# Nanobody side chains at the interface with a Fis family transcriptional regulator

The target is a Fis family transcriptional regulator, with the sequence: MRKMDKKRDKDIVAALTEVCEDAKQRCEGFVWISHSVNFQRFPNSLLVSCAYASQSMLSEASKSGEQQELTQQVVAALANKGIVIAKPKQQIRFISE

The starting nanobody, numbered sequentially along its chain, is: QLQLVESGGGLVQAGGSLRLSCTASGRADFWGWFRQGPGKEREFVALINIKNGKTYYADSVKGRFTISRDNAKNTLYLQMNSLKSEDTAVYYCAALDASSSDRDLEWYWGKGTRVTVSS

A model of the two together, with the target as the first chain:
Amino acid sequence: MRKMDKKRDKDIVAALTEVCEDAKQRCEGFVWISHSVNFQRFPNSLLVSCAYASQSMLSEASKSGEQQELTQQVVAALANKGIVIAKPKQQIRFISE
Amino acid sequence: QLQLVESGGGLVQAGGSLRLSCTASGRADFWGWFRQGPGKEREFVALINIKNGKTYYADSVKGRFTISRDNAKNTLYLQMNSLKSEDTAVYYCAALDASSSDRDLEWYWGKGTRVTVSS
């Protein structure tokens, strides 16, 4: 992995960890955030996955507007590291375990 | 569709100051500034969360640039002080509208305004 890619990955992890720790305190049923990325197609290949413990908890988060708030937090945290998610609807997804 | 129009770019000597403006045709949840220098990728400069007023800055501009807004004019500002040659770039206004009925959650971008910092 190239030196710039290691820095980018550290920045992604730092940003998503901040969001994850807040979400665990605030969002019922929220479990973790993970990401995947191909640094040869960065940042468009960055995919952020936000996981809930069950489908029913995922469904409730969708209805309550919580997913919109989490999307805003992910976008802001990454932007603070200089990483712009140009298509949040495609690059941030919500799933159940 | 949200439209963003930047103004205020120009030529300025190193150490000088410049204020950029951006007017918007509608509401956004995040409003900010990005820039693209010659041969470089577009990079984050500053952002404000409209709901809570919290501001975010890239490390390279912290302490020198200030983001602010005028709600009456629906206008975002970037006050740039102590300018360096490295600040030479096209500056873009950007906004994210997470409350859109379409739920597309996409950034809207202005056309950009050029800032050139000469030594």

All structures and effects on binding described here are computed, not measured.

## The target's 84–86 loop and the helix around Gln72

Step 1 combines Leu47→Val and Trp107→Tyr in the binder. Leu47 only grazes target Ala79, while Trp107 hydrogen-bonds to the backbone of target Ile85 and rests against Ala86 and Pro88. The pair is predicted to destabilize binding, and the starting design remains the running best. The variant cannot be placed reliably on the target; tyrosine may fail to reproduce the geometry of the indole's hydrogen bond.

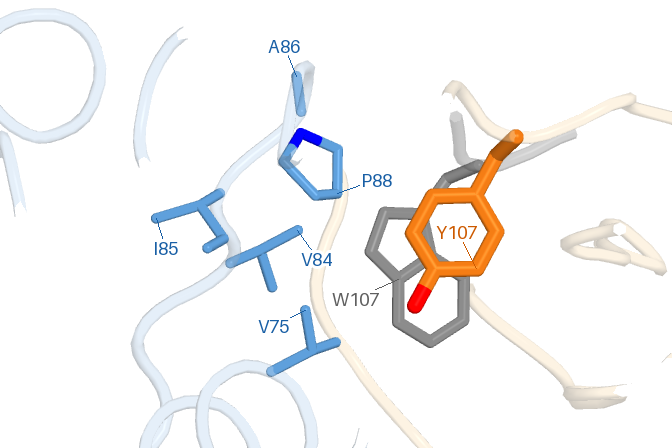
Trp107→Tyr beside target Val75, Ile85, Ala86 and Pro88, with the old side chain gray, the new one orange and target residues blue. Dashes in these pictures mark polar contacts in a single prediction; the text goes by what most predictions agree on, which may be fewer bonds.

Step 2 makes Leu47→Gly, again at the light contact with target Ala79, and Ala98→Ser, where alanine sits against target Gln72. The variant's predicted affinity comes out behind that of the running best. Its position is uncertain, so no new contacts explain the result.

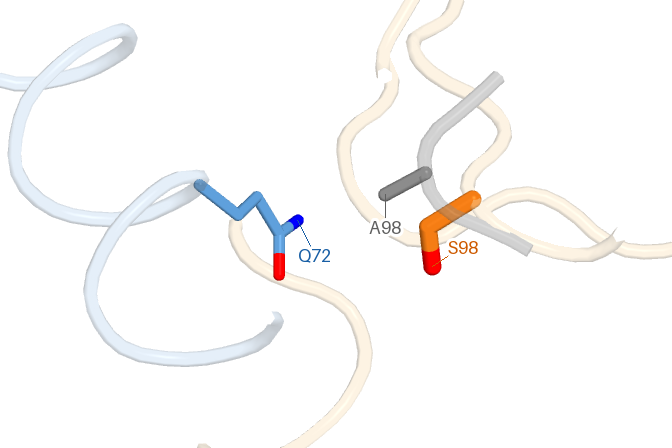
Ala98→Ser beside target Gln72.

Step 3 pairs Phe30→Leu with Trp107→Thr, replacing the rings that cover target Ala76 and the loop around target Ile85. Were the binder to take on both, the expected result would be a loss of binding. No dependable binding mode emerges, perhaps because the smaller side chains bury less nonpolar surface.

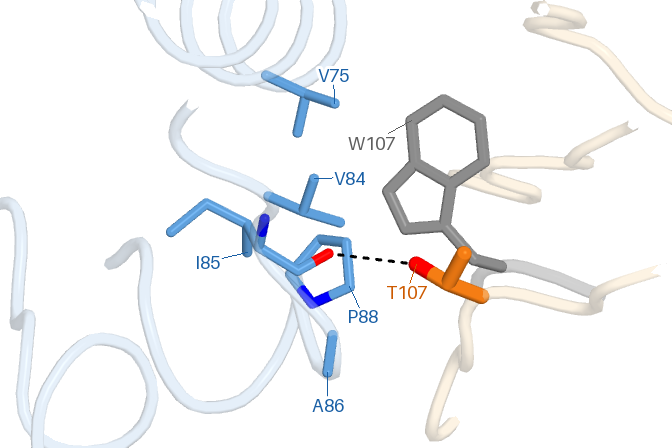
Trp107→Thr near target Val75, Val84, Ile85, Ala86 and Pro88.

Step 4 introduces Ala98→Glu and Ser99→Asp. Ala98 touches target Gln72, and Ser99 has no regular partner. Predicted affinity rises sharply, and both changes enter the running best. Glu98 hydrogen-bonds to Gln72, and Asp99 brushes target Lys89. The binder shifts, bringing its Asn49 to target Gln72 and its Tyr56 to target Gln73, while giving up contacts of Phe30, Tyr56 and Leu96 with target Ala76, Asn80 and Val75, respectively. Negative charge plausibly suits the surface near Lys89, though neither change can be credited alone.

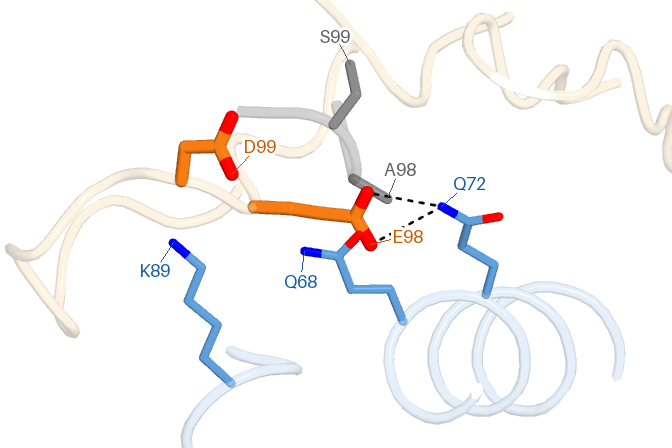
Ala98→Glu and Ser99→Asp with target Gln68, Gln72 and Lys89.

Step 5 tests Phe30→Ser and Trp107→Met. Phe30 now lies against target Gln72, while Trp107 covers target Val75 and Ala86 and retains its bond to Ile85. When introduced into this binder, the changes severely impair predicted binding. The complex is not modelled with confidence. Methionine is nonpolar but cannot donate the indole's hydrogen bond, which may contribute.

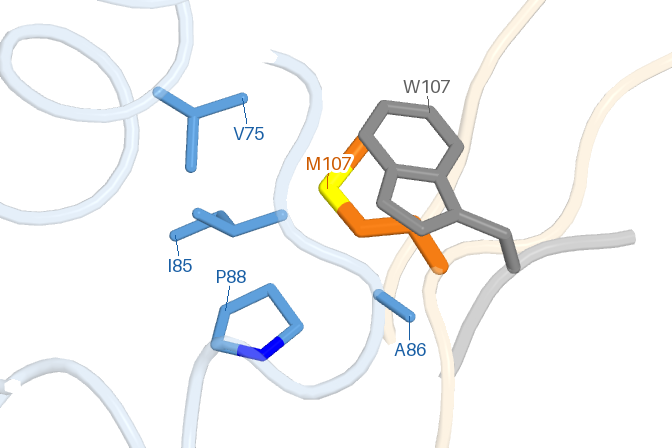
Trp107→Met near target Val75, Ile85, Ala86 and Pro88.

## The binder's CDR3 loop and target residues 87–90

Step 6 makes Leu96→Val and Asp97→Ser. Leu96 contacts target Pro88, and the backbone of Asp97 hydrogen-bonds to target Lys89. The computed verdict is strongly destabilizing for binding. Val96 still reaches Pro88, but Ser97 only skims Lys89; binder Glu98 also loses target Gln72, and binder Trp107 loses target Val75. The original pair may help hold the loop in shape.

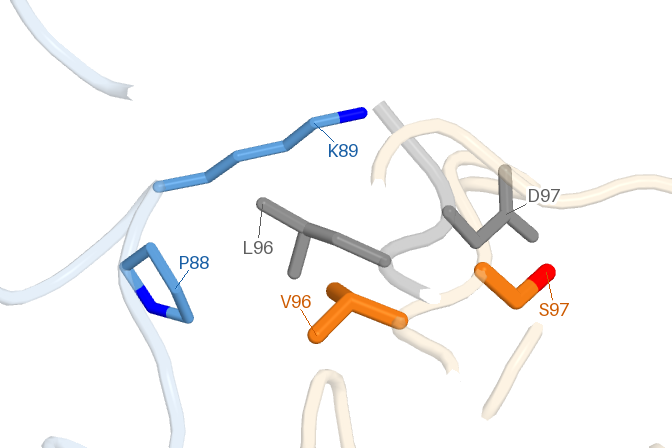
Leu96→Val and Asp97→Ser with target Pro88 and Lys89.

Step 7 combines Ser100→Asp and Glu106→Lys. Ser100 bonds through its backbone to target Lys89, and Glu106 lies along target Lys87. Set against the running best, the variant's modelled affinity comes out far behind. Neither new residue keeps a stable contact, and the binder slides, its Phe30 and Leu96 returning to target Ala76 and Val75. A positive charge near the target's lysines is probably unfavorable.

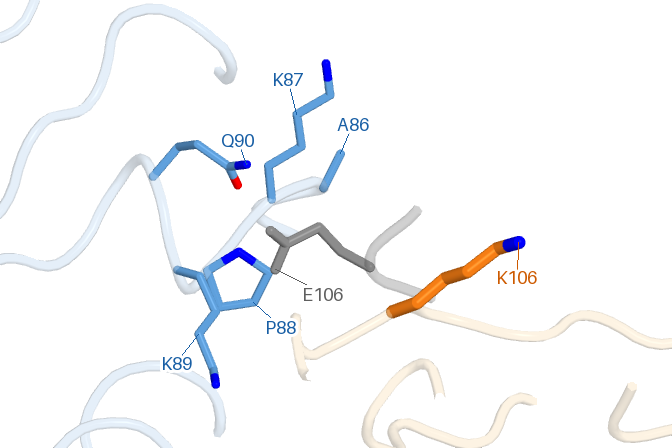
Glu106→Lys near target Lys87, Lys89 and Gln90.

Step 8 pairs Asp104→Gly with Trp107→Val. Asp104 forms a salt bridge with target Lys87 and a hydrogen bond with target Gln90, while Trp107 spans target Val75, Ile85 and Ala86. Adopting both would bring a large predicted loss of binding. No reliable placement is found, possibly because neither replacement can supply the old side chain's polar interactions.

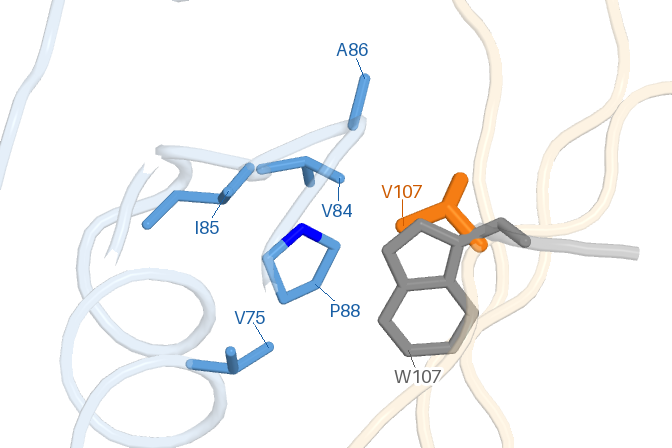
Trp107→Val near target Val75, Val84, Ile85, Ala86 and Pro88.

## Binder positions 49–56

Step 9 introduces Asn49→Leu and Trp107→Thr, replacing side chains that hydrogen-bond to target Gln72 and the backbone of target Ile85, respectively. Computed affinity drops steeply. With no trustworthy model of the complex, the contacts cannot show which change is responsible.

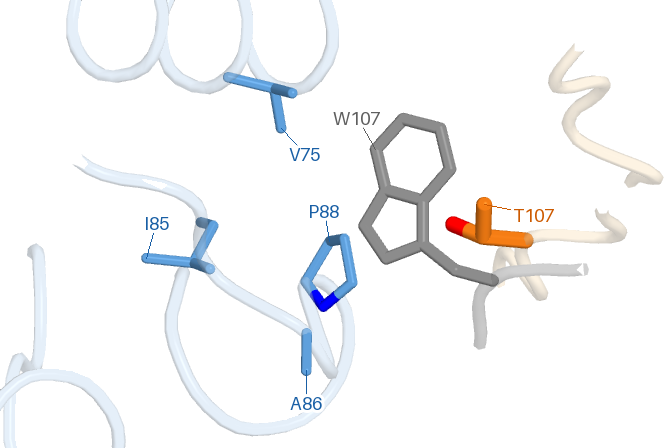
Trp107→Thr beside target Val75, Ile85, Ala86 and Pro88.

Step 10 tests Tyr56→Ser and Trp107→Leu. Tyr56 lies across target Gln72, Gln73 and Ala76, and Trp107 across target Val75 and Ala86. In this binder, the changes greatly impair modelled binding. Ser56 hardly reaches Ala76, Leu107 makes a backbone-to-backbone hydrogen bond with Ala86, and binder Glu98 loses Gln72. New contacts from binder Phe30, Leu47 and Lys54 apparently cannot replace the broad aromatic surfaces.

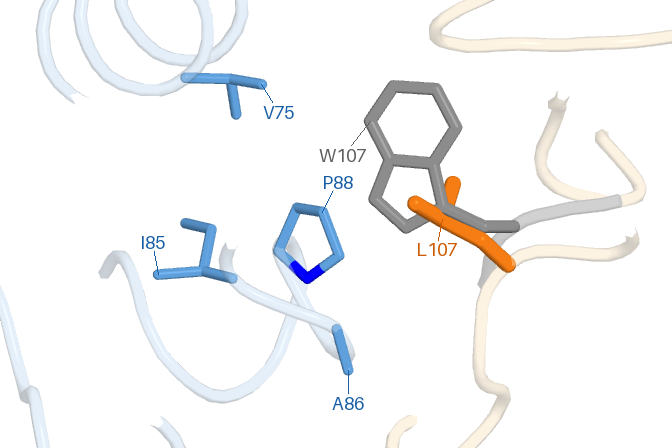
Trp107→Leu near target Val75, Ile85, Ala86 and Pro88.

Step 11 makes Asn49→Lys and Tyr56→Ser, both at residues that contact target Gln72. The prediction is a strong destabilization of binding. The binder adopts a different orientation, with Lys49 unengaged and Ser56 just reaching target Gly82. This suggests that the original pair helps align the binder on the helix.

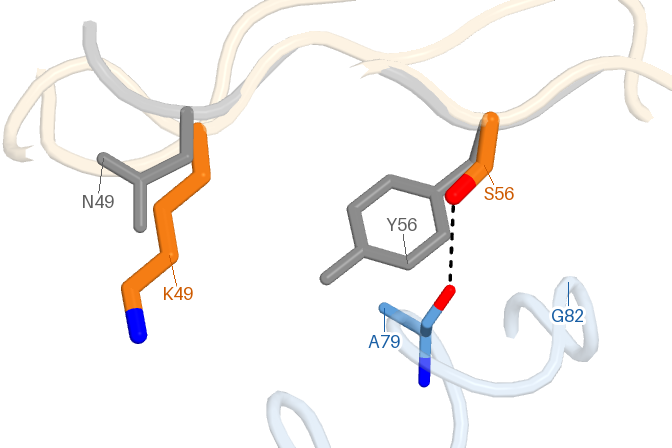
Tyr56→Ser and Asn49→Lys with target Ala79 and Gly82, the old binder superimposed on the new pose.

Step 12 combines Lys54→Tyr and Tyr56→Ile. Lys54 sits near the similarly charged target Arg26, and Tyr56 covers target Gln72, Gln73 and Ala76. Predicted affinity falls well short of the running best. The binding geometry is unresolved; any relief from charge repulsion may be outweighed by losing the ring at position 56.

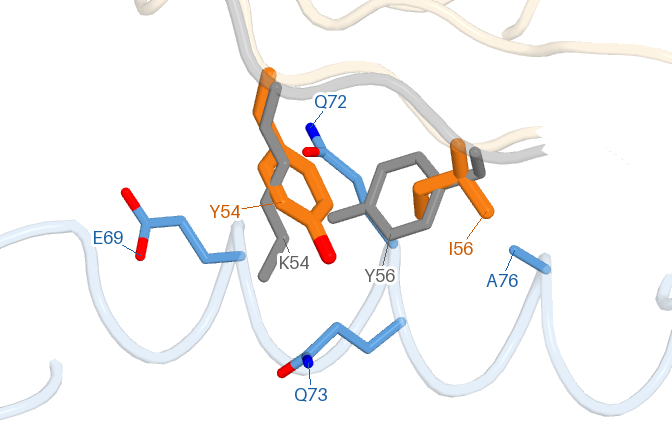
Tyr56→Ile and Lys54→Tyr with target Glu69, Gln72, Gln73 and Ala76.

## The surface around target Lys89

Step 13 pairs Ser100→Pro with Glu106→Asp. The Ser100 backbone bonds to target Lys89, and Glu106 contacts target Lys87. Were the binder to carry both, a major loss of binding would be expected. The variant has no well-defined position on the target. Charge is conserved, so proline's backbone constraint or aspartate's shorter reach may be the cause.

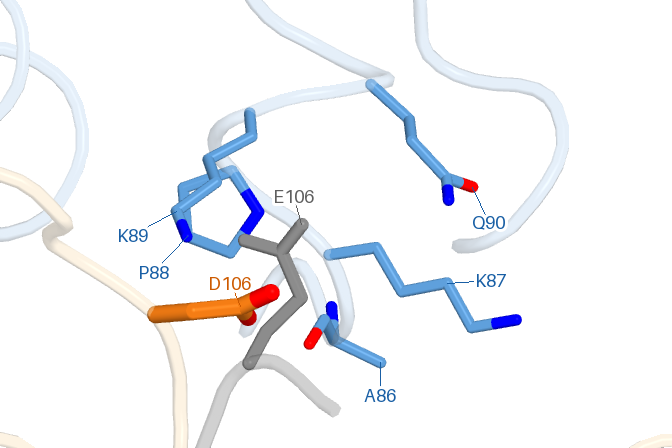
Glu106→Asp near target Lys87, Lys89 and Gln90.

Step 14 introduces Asn52→Arg and Asp104→Leu. Asn52 lightly touches target Glu69, while Asp104 pairs with target Lys87 and hydrogen-bonds to target Gln90. Predicted affinity goes up, and both changes are carried forward. Arg52 forms a salt bridge with Glu69, although it also approaches the positive target Arg26. Leu104 rests on target Lys89, which gains a salt bridge with binder Asp102. The new ion pairs, with leucine perhaps covering the lysine's hydrocarbon stem, seem to outweigh what Asp104 supplied.

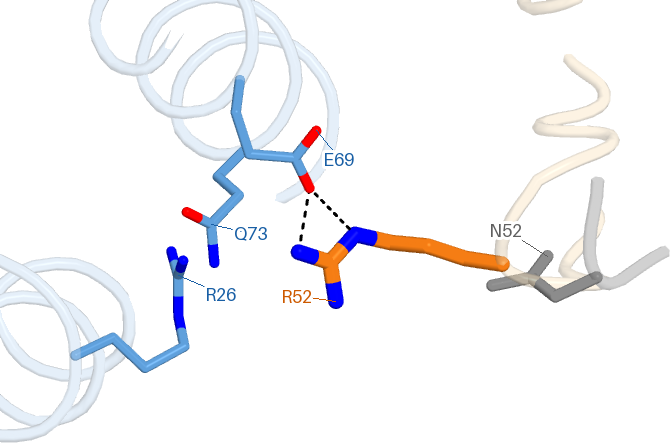
Asn52→Arg with target Arg26, Glu69 and Gln73, the old binder superimposed on the new pose.

Step 15 tests Asp102→Tyr and Leu105→Lys. Asp102 holds that salt bridge to target Lys89, and Leu105 nestles against target Gln68, Thr71 and Gln72. Introducing the pair is predicted to impair binding severely. No convincing complex results. Placing a charge at a closely packed leucine site is probably costly, and the lost acid may add to the penalty.

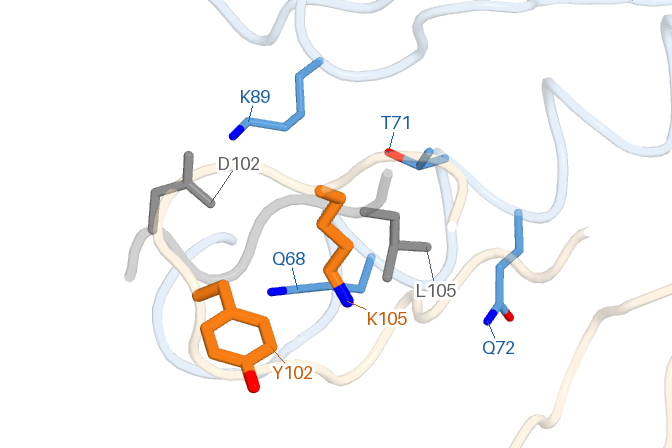
Leu105→Lys and Asp102→Tyr with target Gln68, Thr71, Gln72 and Lys89, the variant superimposed on the earlier pose.

Step 16 makes Asp99→Tyr and Glu106→Trp. Asp99 now forms a salt bridge with target Lys89, which Glu106 also touches. The computed effect on binding is strongly destabilizing. The variant cannot be positioned with confidence, and bulky neutral rings plausibly complement this basic patch less well than acids do.

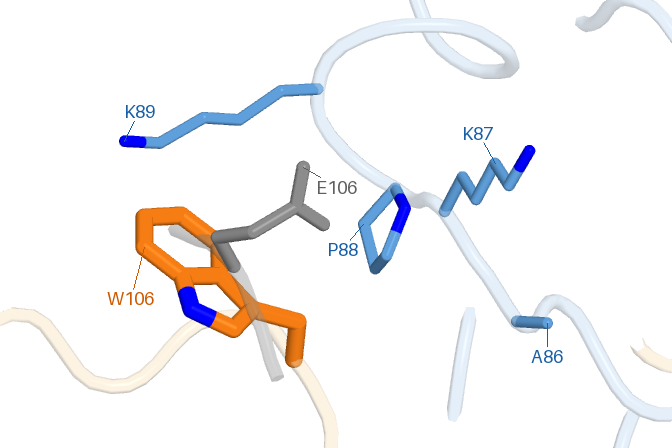
Glu106→Trp near target Ala86, Lys87, Pro88 and Lys89.

Step 17 combines Asp99→Ile and Leu104→His, both at residues that engage target Lys89. The variant's expected affinity trails the running best by a wide margin. His104 keeps the contact and binder Glu106 gains one with target Lys87, but Ile99 has no lasting partner. The missing salt bridge is a likely cause, though it is not tested alone.

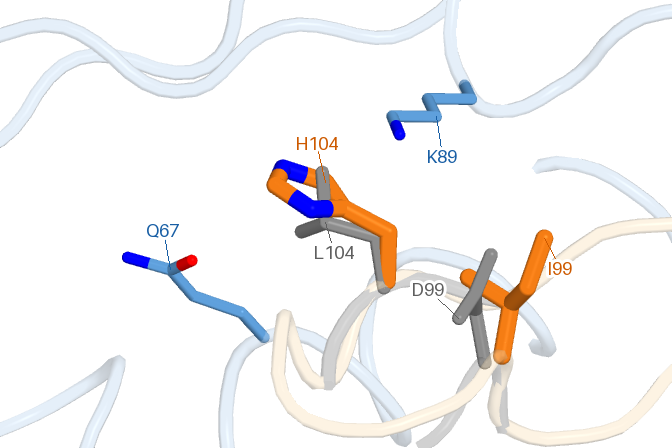
Leu104→His and Asp99→Ile with target Gln67 and Lys89.

## The binder's CDR1 and neighboring loops

Step 18 pairs Asp29→Asn with Asn49→Leu. In the current running best, neither old residue contacts the target consistently. Taking on both would improve predicted binding, and the variant becomes the running best. Leu49 settles against target Gln72, Gln73 and Ala76, while Asn29 grazes Gln72. Binder Arg52 switches its salt bridge from target Glu69 to Asp22, binder Lys54 pairs with target Glu18, and the backbone of binder Leu96 bonds to Gln72. Leucine appears to suit this helix face, so the result of step 9 may reflect Trp107→Thr or the earlier background.

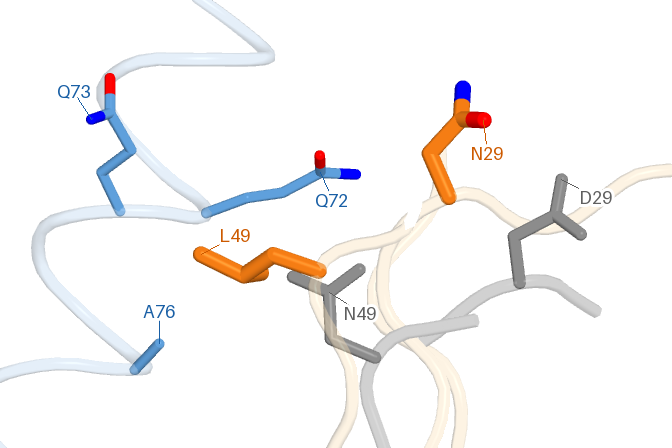
Asn49→Leu and Asp29→Asn with target Gln72, Gln73 and Ala76.

Step 19 introduces Trp31→Met and Asp102→Gly. Trp31 has no persistent target contact, and Asp102 forms a salt bridge with target Lys89. In this binder, the changes improve modelled binding, and both are kept. The Gly102 backbone hydrogen-bonds to target Gln68, and binder Asn29 now bonds to target Gln72. Binder Arg103 loses its bond to target Ser62, and binder Glu106 and Trp107 lose packing against target Lys89 and Pro88, respectively. Glycine may let the loop turn toward the helix; the contacts do not explain any role for Met31.

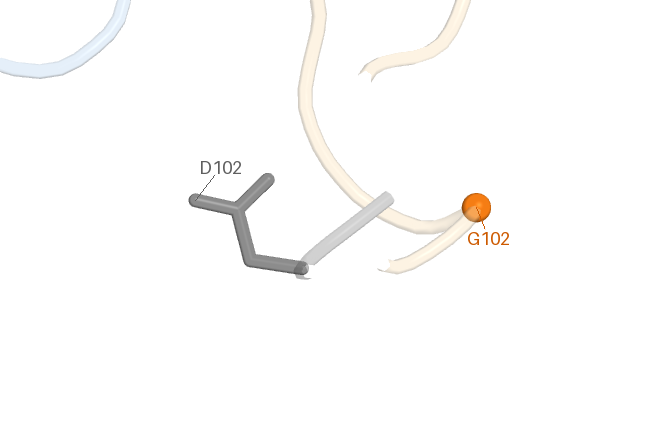
Asp102→Gly, with the old binder superimposed on the new pose and no target residue close enough to be drawn.

## The interface as a whole

The best design overall comes from step 19 and is predicted to bind far better than the start. It carries Asp29→Asn, Trp31→Met, Asn49→Leu, Asn52→Arg, Ala98→Glu, Ser99→Asp, Asp102→Gly and Asp104→Leu.

Its sequence is: QLQLVESGGGLVQAGGSLRLSCTASGRANFMGWFRQGPGKEREFVALILIKRGKTYYADSVKGRFTISRDNAKNTLYLQMNSLKSEDTAVYYCAALDEDSSGRLLEWYWGKGTRVTVSS

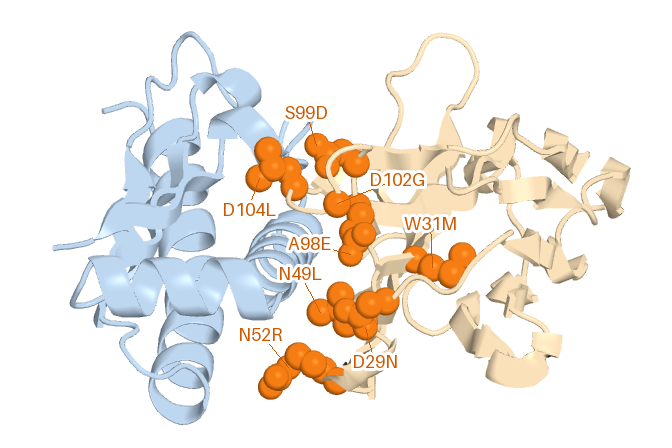
The final complex, with the target pale blue, the binder pale orange and side chains that differ from the start as orange spheres.

The final interface is modelled with confidence, but every change comes in a pair, so preferences at single positions are inferences. Along the target helix from Gln68 to Asn80, the predictions favor aromatic or aliphatic side chains, supplied by binder Phe30, Leu47, Leu49, Tyr56, Leu96 and Leu105. Hydrogen bonds complete this surface: binder Asn29 and the Leu96 backbone serve target Gln72, and the backbones of binder Gly102 and Arg103 serve target Gln68. At the adjoining target loop, the predictions favor binder Trp107, which combines broad packing with a hydrogen bond to the Ile85 backbone.

They also favor locally matched charges. Acidic binder residues 99 and 106 pair with target Lys89, with Leu104 packed alongside, while basic binder residues 52 and 54 reach target Asp22 and Glu18. Not every salt bridge needs preserving, since those from positions 102 and 104 are given up in steps that improve predicted binding. The predictions disfavor replacing Trp107, shrinking Phe30 or Tyr56, placing lysine at 49, 105 or 106, and exchanging the acids at 99 and 106 for bulky neutral side chains.